A methionine on a helix, with a tyrosine about a turn farther along and an arginine a turn before it, marks the site that an 83-residue helical minibinder was modelled against. The target was an FeS assembly protein from Spiroplasma, and its sequence here may represent just one domain.

Target sequence: MIDKNDRIQLRQIIMEHYTEPEHKGLEEDKNNSFIKYQDSPTCADEINVQIIYDHQKIEKSNFDGVTCAISGAAIDILCGQIENKTKEEALKLLTNYHAMIIGNDYDEAMLDELIAFWEINKQGNRIQCALLGADGLRHILENEVK

Starting binder sequence: VKLKFTKEEARELTRRFQELSPEERLEIFRELDEYLEENDPKLLSFEDIAEEFAEYEPYIYPLFEHAVDFYGFDSDELRELVQ

Computed backbone of the complex, before any changes:
Amino acid sequence: MIDKNDRIQLRQIIMEHYTEPEHKGLEEDKNNSFIKYQDSPTCADEINVQIIYDHQKIEKSNFDGVTCAISGAAIDILCGQIENKTKEEALKLLTNYHAMIIGNDYDEAMLDELIAFWEINKQGNRIQCALLGADGLRHILENEVK
Amino acid sequence: VKLKFTKEEARELTRRFQELSPEERLEIFRELDEYLEENDPKLLSFEDIAEEFAEYEPYIYPLFEHAVDFYGFDSDELRELVQ
């Protein structure tokens, strides 16, 4: 299992998802596809996040764009973890992840590979990178899917 | 190596890096890791990286981001390189 005290393992998780992402590339010509543009006002990061929703569950989640390692790995892992979840389940995951990132109490068992970011709050100016994609996914789930 | 970028320039450098093969990206990062670990990163600057890795000028911005992400370089200083 993932040991949050094994910094080599956590860095490897980030680098694997950053350099060989599983969910990079938007799916075109999809009904029930929702896309949200996210950009950072202070650096080069800009992405689109995508949810393909089948009225009960997230069928697919993808992203594309220009990222740093933190934002790219976070969104790639998040996309994989919200697939096949209901809207409510995905929002619970996103809320729990957000709590971890900002240093509040969280349920470690729900996070799996997202635990790689558990100390990001100790690098206060990295929080925005870790939340760039998550905020886009939350926007879609709260405001666009029914 | 240029140390001031528009936002669009930083994005272009990153796209070029992302167009490399995964093996090439990992090799470049391995070289950067070795350099930063051999030379106390608290004593280094973005200028030092740019000088040492001048051959990677077409993709230099991701190397600065890597130093911020994993070696404690100041993200506010990186933001100041982007206009």
């Amino acid at each position: 299992m993932i040991d949050k005290n094994d910094r080599i393992q956590l860095r490897q998780i980030i680098m694997e998802h950053y350099t060989e992402p599983e969910h990079k590339g938007l799916e075109e010509d999809k009904n029930n596809s929702f896309i949200k543009y996210q950009d950072s006002p202070t650096c080069a990061d800009e992405i689109n996040v995508q949810i393909i929703y089948d009225h009960q569950k997230i069928e697919k989640s993808n992203f594309d764009g220009v990222t740093c390692a933190i934002s790219g790995a976070a969104i790639d892992i998040l996309c994989g973890q919200i697939e096949n979840k209901t809207k409510e389940e995905a929002l619970k995951l996103l809320t729990n992840y957000h709590a971890m990132i900002i240093g509040n109490d969280y349920d470690e068992a729900m996070l799996d590979e997202l635990i790689a970011f558990w100390e990001i709050n100790k690098q206060g100016n990295r929080i925005q990178c870790a939340l760039l994609g998550a905020d886009g996914l939350r926007h879609i789930l709260e405001n666009e899917v029914k | 190596v240029k140390l001031k970028f528009t936002k669009e320039e930083a994005r272009e450098l990153t796209r070029r890096f992302q167009e490399l093969s995964p093996e090439e990206r990992l090799e470049i990062f391995r070289e950067l890791d070795e350099y930063l670990e051999e030379n106390d990163p608290k004593l280094l600057s973005f200028e030092d990286i740019a000088e040492e890795f001048a051959e990677y000028e077409p993709y230099i911005y991701p190397l600065f981001e890597h130093a911020v992400d994993f070696y404690g370089f100041d993200s506010d200083e990186l933001r100041e390189l982007v206009q």

Both the structures and the changes in binding were computed, and nothing was measured in a laboratory. Each step edited the best binder found up to that point, called the working design, and was judged against it.

The first step was R25Y/F70D/D74Y. On the binder's second helix, R25 hydrogen-bonded to the backbone of target T19. F70, on the fourth helix, lay against target R11, I14, M15 and A69, while D74, in a loop, had no lasting contact. Predicted affinity went down. Y25 kept the hydrogen bond and Y74 stayed clear of the target. D70 formed a salt bridge with target R11 but gave up the nonpolar neighbors, and binder H66 and Y71 also lost contacts. Trading a greasy patch for a charge pair was a plausible cost, though no edit was isolated.

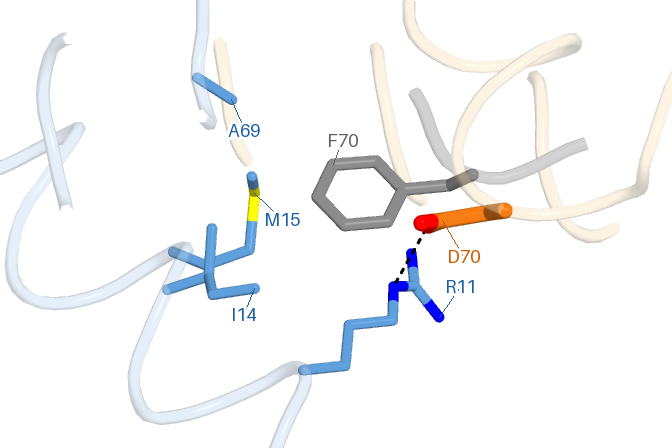
F70D beside target R11, I14, M15 and A69, with the old side chain in gray, the new one in orange and target residues in blue. In every panel, a dashed line is a polar contact in that particular model; a bond that most other predictions lack is treated as absent in the text.

Next came D76E, on the fifth helix, where the aspartate only grazed target N125. If tested, this variant would be expected to come out about level with the working design. E76 made no steady contact, and binder S75 lost its hydrogen bond to N125, which suggested that this bond contributed little. The edit was not kept.

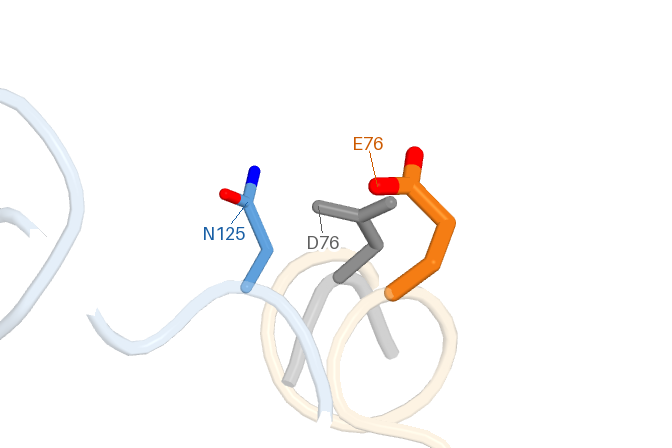
D76E near target N125.

F70L then put leucine in place of the ring that covered target R11, I14, M15 and A69. Carrying it, the binder was impaired in modelled binding. L70 still reached R11 and I14 of the target, but no longer M15 or A69. Being hydrophobic was evidently not enough, and the breadth of the ring probably mattered.

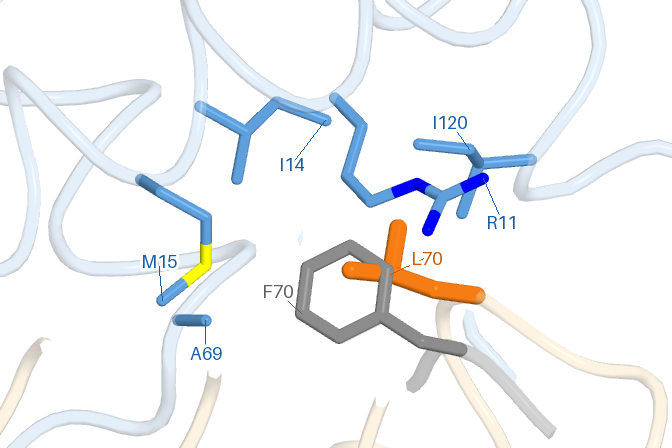
F70L among target R11, I14, M15, A69 and I120.

R79E reversed a charge on the fifth helix, where the arginine rested against target T42. Predicted affinity stayed essentially flat. E79 merely brushed target T42 and N125, so the position seemed peripheral, with no charged partner to favor either sign. The working design kept its arginine.

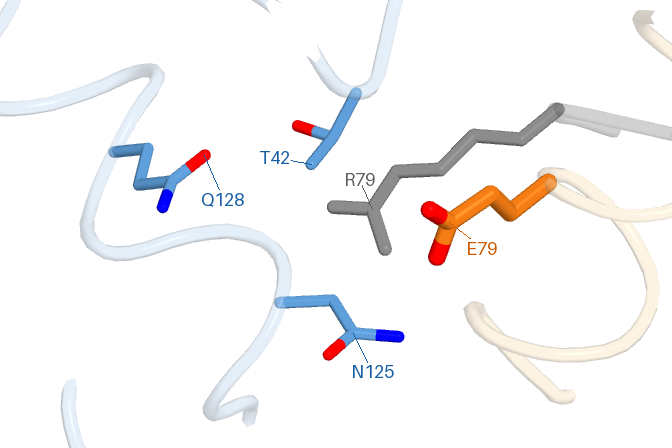
R79E near target T42, N125 and Q128.

The following step combined A10S/R25V/D69L. A10, on the first helix, lightly touched target A44, and R25 bonded to the backbone of target T19. D69, on the fourth helix, leaned on target I70 and formed a salt bridge with target R126. In a test, the variant would be expected to come out ahead, and it became the working design. S10 remained marginal, V25 lay against T19, and L69 met I70 and R126 while bonding to the latter through its backbone. Binder Q18 gained contact with target Y18, and binder P22 with T19. A closer seating along that target helix may have helped, but the three edits could not be credited separately.

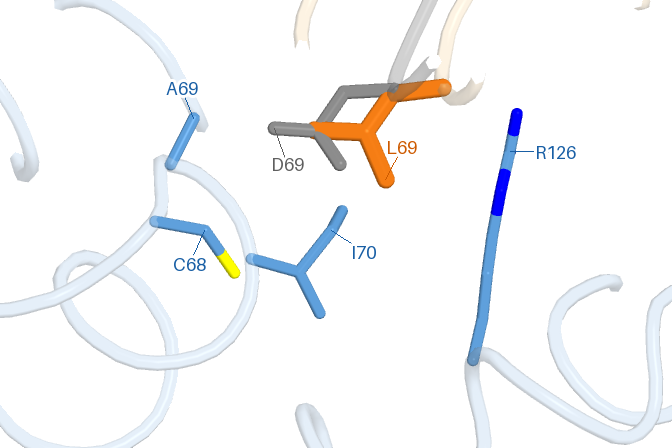
D69L beside target C68, A69, I70 and R126.

S10W placed the largest side chain where the new serine just reached target A44. With it, the binder was predicted to bind less well than the working design. W10 touched A44 just as faintly, so the added bulk bought nothing, and the contacts did not explain the loss.

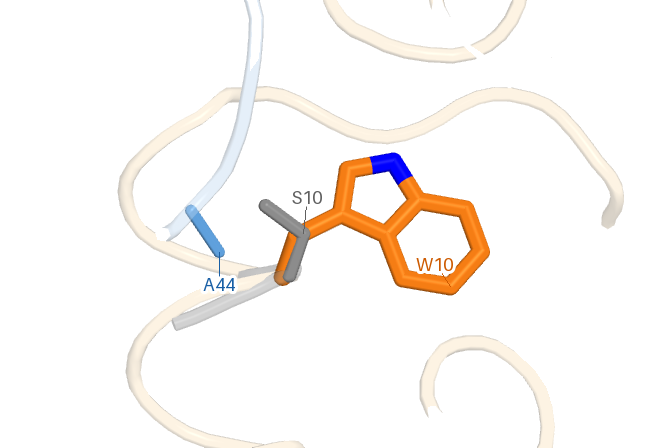
S10W next to target A44.

P22N changed the proline at the start of the second helix, which sat against target T19 and E20. Predicted affinity fell sharply. N22 hydrogen-bonded to the backbone of T19, but the packing on both residues disappeared, as did that of binder Q18 on target Y18. A polar amide seemed a poor substitute for a compact nonpolar contact, even with a new bond to offer.

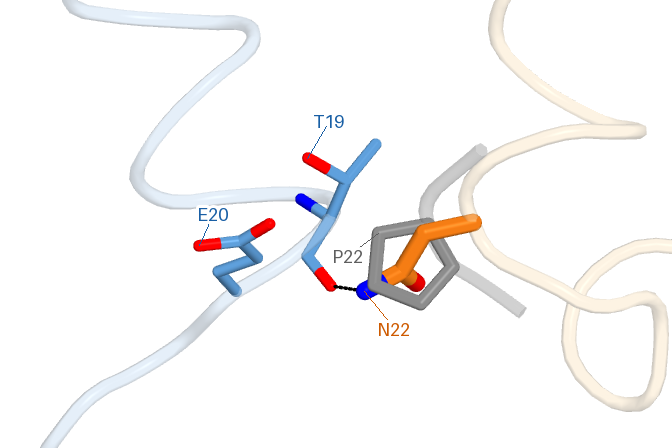
P22N against target T19 and E20.

In P22A/F29H/S75A, the same proline was edited along with F29, a second-helix ring lying on target M15 and Y18, and S75, which hydrogen-bonded to target N125. If tested, this combination would be expected to finish far behind the working design. A22 preserved both of the proline's contacts, H29 held M15 but lost Y18, and A75 lost touch with the target. The more polar ring at position 29 was one suspect among the three.

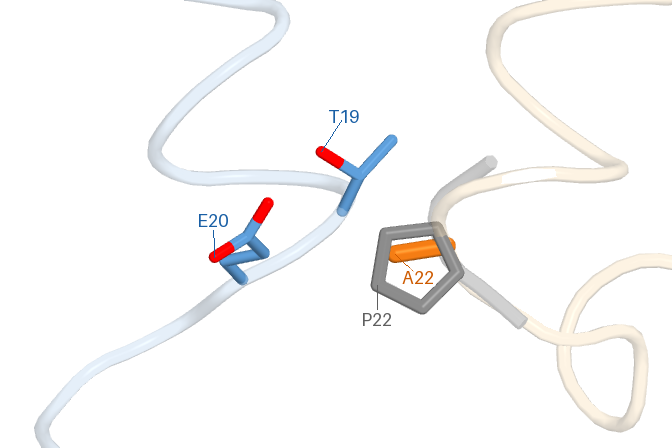
P22A against target T19 and E20.

The next step was Q18E/P22Q/L26K. Binder Q18, on the first helix, lay against target Y18 and hydrogen-bonded to both the backbone and side chain of target T67. P22 touched target T19 and E20, and L26, a turn along the second helix, touched T19. Carrying these edits, the binder was severely impaired in modelled binding. E18 swapped its contacts for a salt bridge with target K24, Q22 retained only E20, and K26 kept T19 while pairing with E20. The new salt bridges apparently could not replace the fitted contacts. Glutamate, unlike glutamine, has no amide hydrogens to donate, though its share of the loss was unknown.

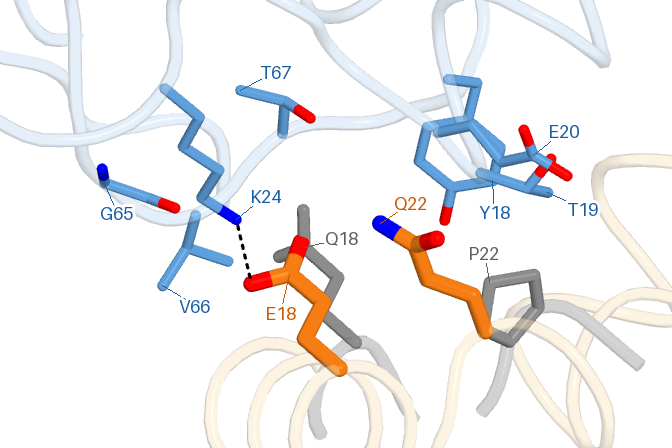
Q18E and P22Q with target Y18, T19, E20, K24, V66 and T67.

R11D/P22S/F29Q involved the binder's own R11, on the first helix, which formed a salt bridge with target E46, bonded to the backbone of target A44 and lay against target V66. P22 and F29 together covered target M15, Y18, T19 and E20. Predicted affinity dropped steeply, and the binder could not be placed reliably. An aspartate facing E46 might have been repelled, but two nonpolar contacts had been made polar at the same time.

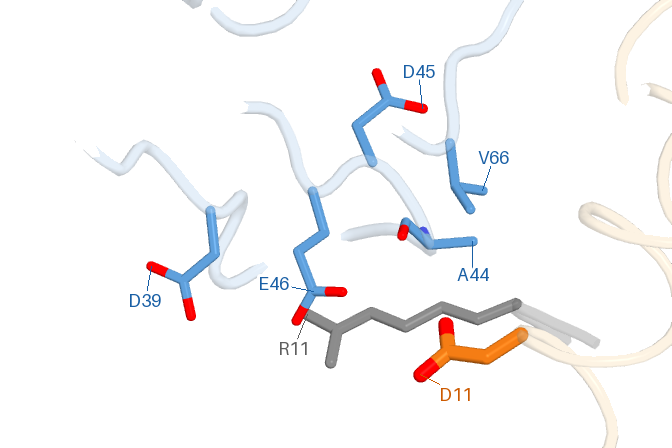
R11D near target D39, A44, D45, E46 and V66, with the variant laid onto the earlier design's pose.

F70L was then tried in the current working design, where the ring touched target R11 and M15. In a test, it would be expected to come out behind. L70 left M15 and only skimmed target R11, and a new salt bridge from binder R11 to target D39 did not compensate. In both backgrounds, leucine seemed too small to span the patch.

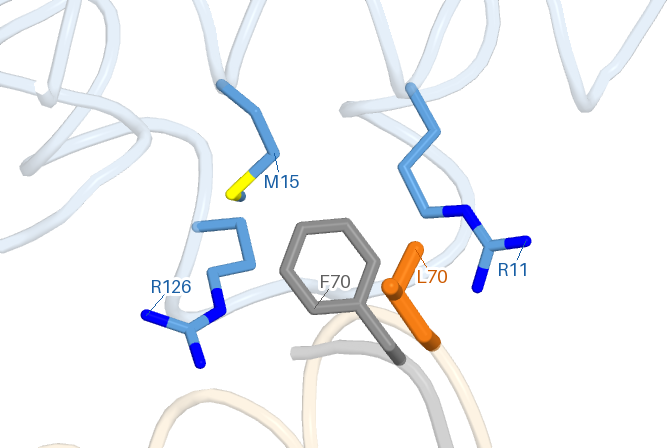
F70L near target R11, M15 and R126.

Q18W replaced the binder glutamine that touched target Y18 and bonded to target T67. With this single edit, modelled binding was greatly impaired, and no trustworthy arrangement of the complex emerged. Tryptophan was probably too bulky for the space and unable to reproduce the amide's hydrogen bonds.

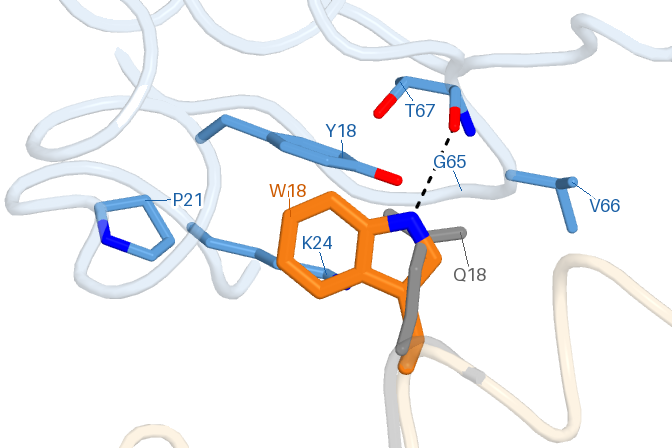
Q18W among target Y18, P21, K24, G65, V66 and T67.

F29L exchanged the ring over target M15 and Y18 for a smaller nonpolar side chain. Predicted affinity hardly moved, and the edit was not adopted. L29 had only a glancing contact with M15, so the ring's full reach appeared dispensable. If position 29 had contributed to the earlier losses, polarity was a likelier cause than size.

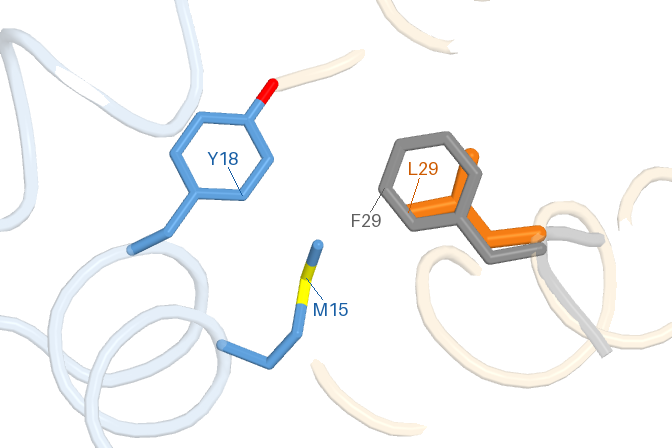
F29L beside target M15 and Y18.

K7W/F29N/H66S touched three helices. K7, on the first, hydrogen-bonded to the backbone of target S40. F29 lay on target M15 and Y18, and H66, on the fourth helix, bonded to target R11. If tested, the variant would be expected to trail the working design by a wide margin. Its position on the target was too uncertain for contacts to be read. It again had a polar residue at 29, but either of the other edits could have been responsible.

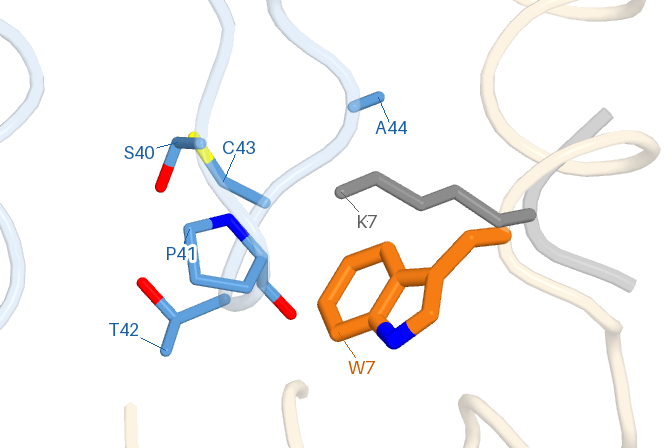
K7W beside target S40, P41, T42, C43 and A44.

E65N removed a fourth-helix negative charge that sat close to another, target D45. Carrying it, the binder was predicted to bind more weakly. N65 hydrogen-bonded to target R126, and binder V68 and D76 gained contacts, so the contacts alone did not account for the result. Possibly the glutamate's attraction to nearby R126 had outweighed its repulsion from D45.

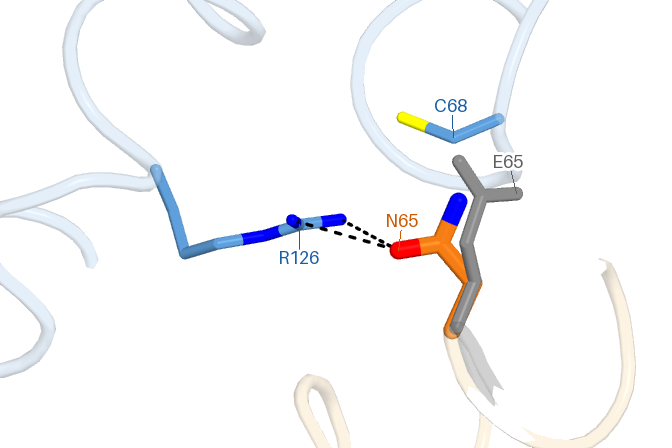
E65N near target C68 and R126.

L69D restored the original residue where leucine lay against target I70 and R126 and made a backbone hydrogen bond to the latter. Predicted affinity went up, and the edit entered the working design. D69 kept the contact with I70 and recovered the salt bridge with R126, against which binder V68 now also rested. Acid seemed to suit this arginine better than a nonpolar group did. The earlier gain therefore probably came from A10S, R25V or both, in spite of D69L.

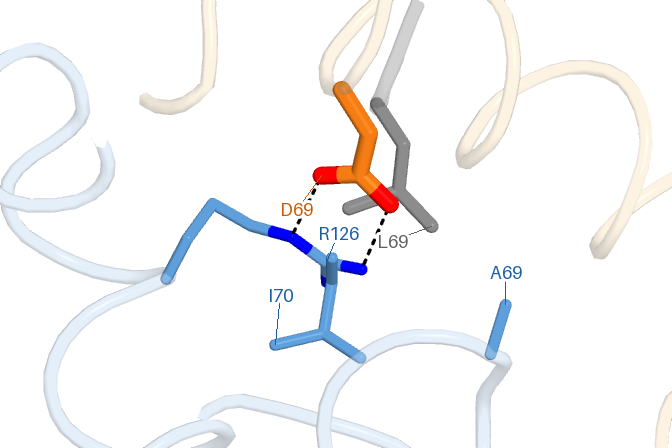
L69D beside target A69, I70 and R126.

L78P put a proline into the fifth helix, at a leucine that only just reached target R126. In a test, it would be expected to fall behind the working design. P78 made no steady contact, and although new polar contacts appeared elsewhere, binder Q18 lost its packing on target Y18. Proline lacks the backbone hydrogen that a helix relies on, so it may have distorted the binder.

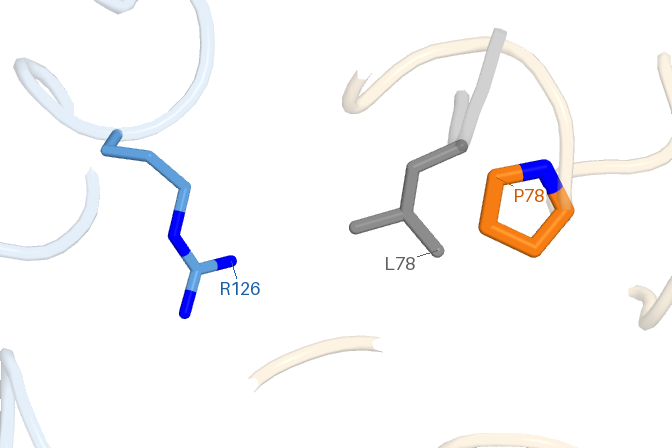
L78P near target R126.

P22A was next made alone, at the proline resting on target T19 and E20. Carrying it, the binder was about unchanged in modelled binding, and the proline stayed. A22 kept both contacts, which suggested that the site needed a small nonpolar group more than proline's rigidity. It also shifted suspicion for the P22A/F29H/S75A result toward the other two edits.

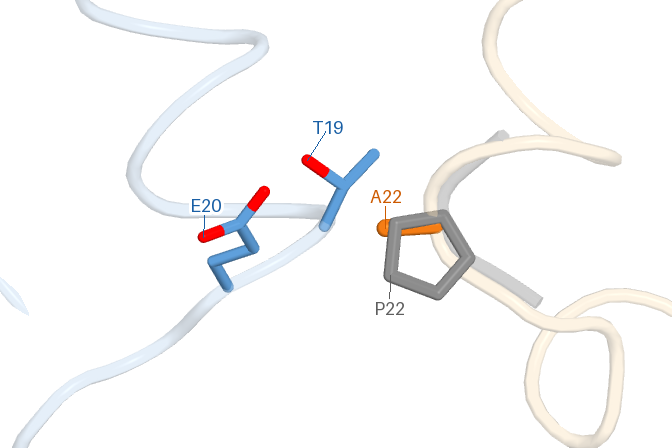
P22A with target T19 and E20.

F29Q/H66F/F70R altered three residues facing the same target helix. F29 lay on target M15 and Y18, H66 bonded to target R11, and F70 covered target R11, I14 and M15. Predicted affinity went down heavily. Q29 lost steady contact, F66 settled on M15, and R70 brought its positive charge next to target R11 while leaving I14 and M15. Repulsion and lost nonpolar cover probably both contributed, though the edits were not separated.

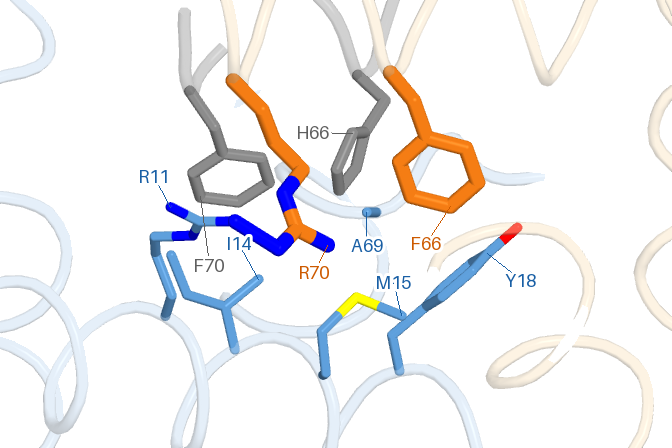
F70R and H66F with target R11, I14, M15, Y18 and A69.

The best design overall was the one left by L69D, which differed from the start only by A10S/R25V. It was predicted to bind far better than the starting binder, with a confidently modelled interface.

Final binder sequence: VKLKFTKEESRELTRRFQELSPEEVLEIFRELDEYLEENDPKLLSFEDIAEEFAEYEPYIYPLFEHAVDFYGFDSDELRELVQ

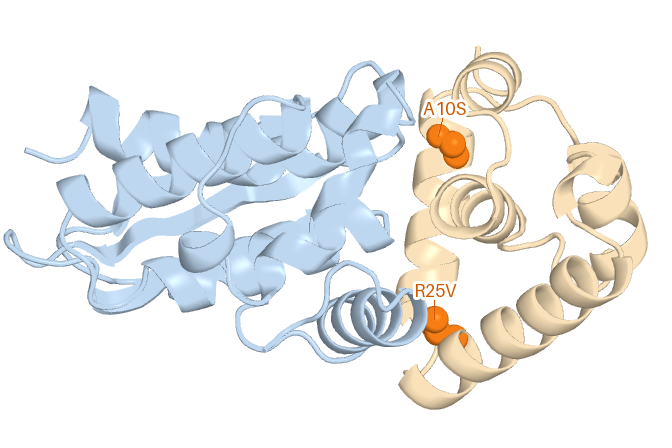
The final complex, with the target in pale blue, the binder in pale orange and the side chains that differ from the start as orange spheres.

For this target, the predictions favor nonpolar cover along the helix bearing I14, M15, Y18 and T19. On the binder, that means phenylalanine at 70, phenylalanine or leucine at 29, and proline or alanine at 22, supported by V25 and L26, with valine's benefit never separated from that of S10. They also favor glutamine at 18, bonded to target T67, and acids at 65 and 69, both of which paired with target R126 in the final model. Binder R11 against target E46 and binder K7 against target S40 are worth keeping, although neither was edited alone. Positions 76 and 79 appear tolerant.

The predictions argue against tryptophan at 10 or 18, asparagine at 22 or 65, leucine at 69 or 70, and proline at 78. Polar residues at 29 and charged ones at 70 also fared poorly, though only in combinations. A new salt bridge or hydrogen bond was not enough when close packing was given up to make it.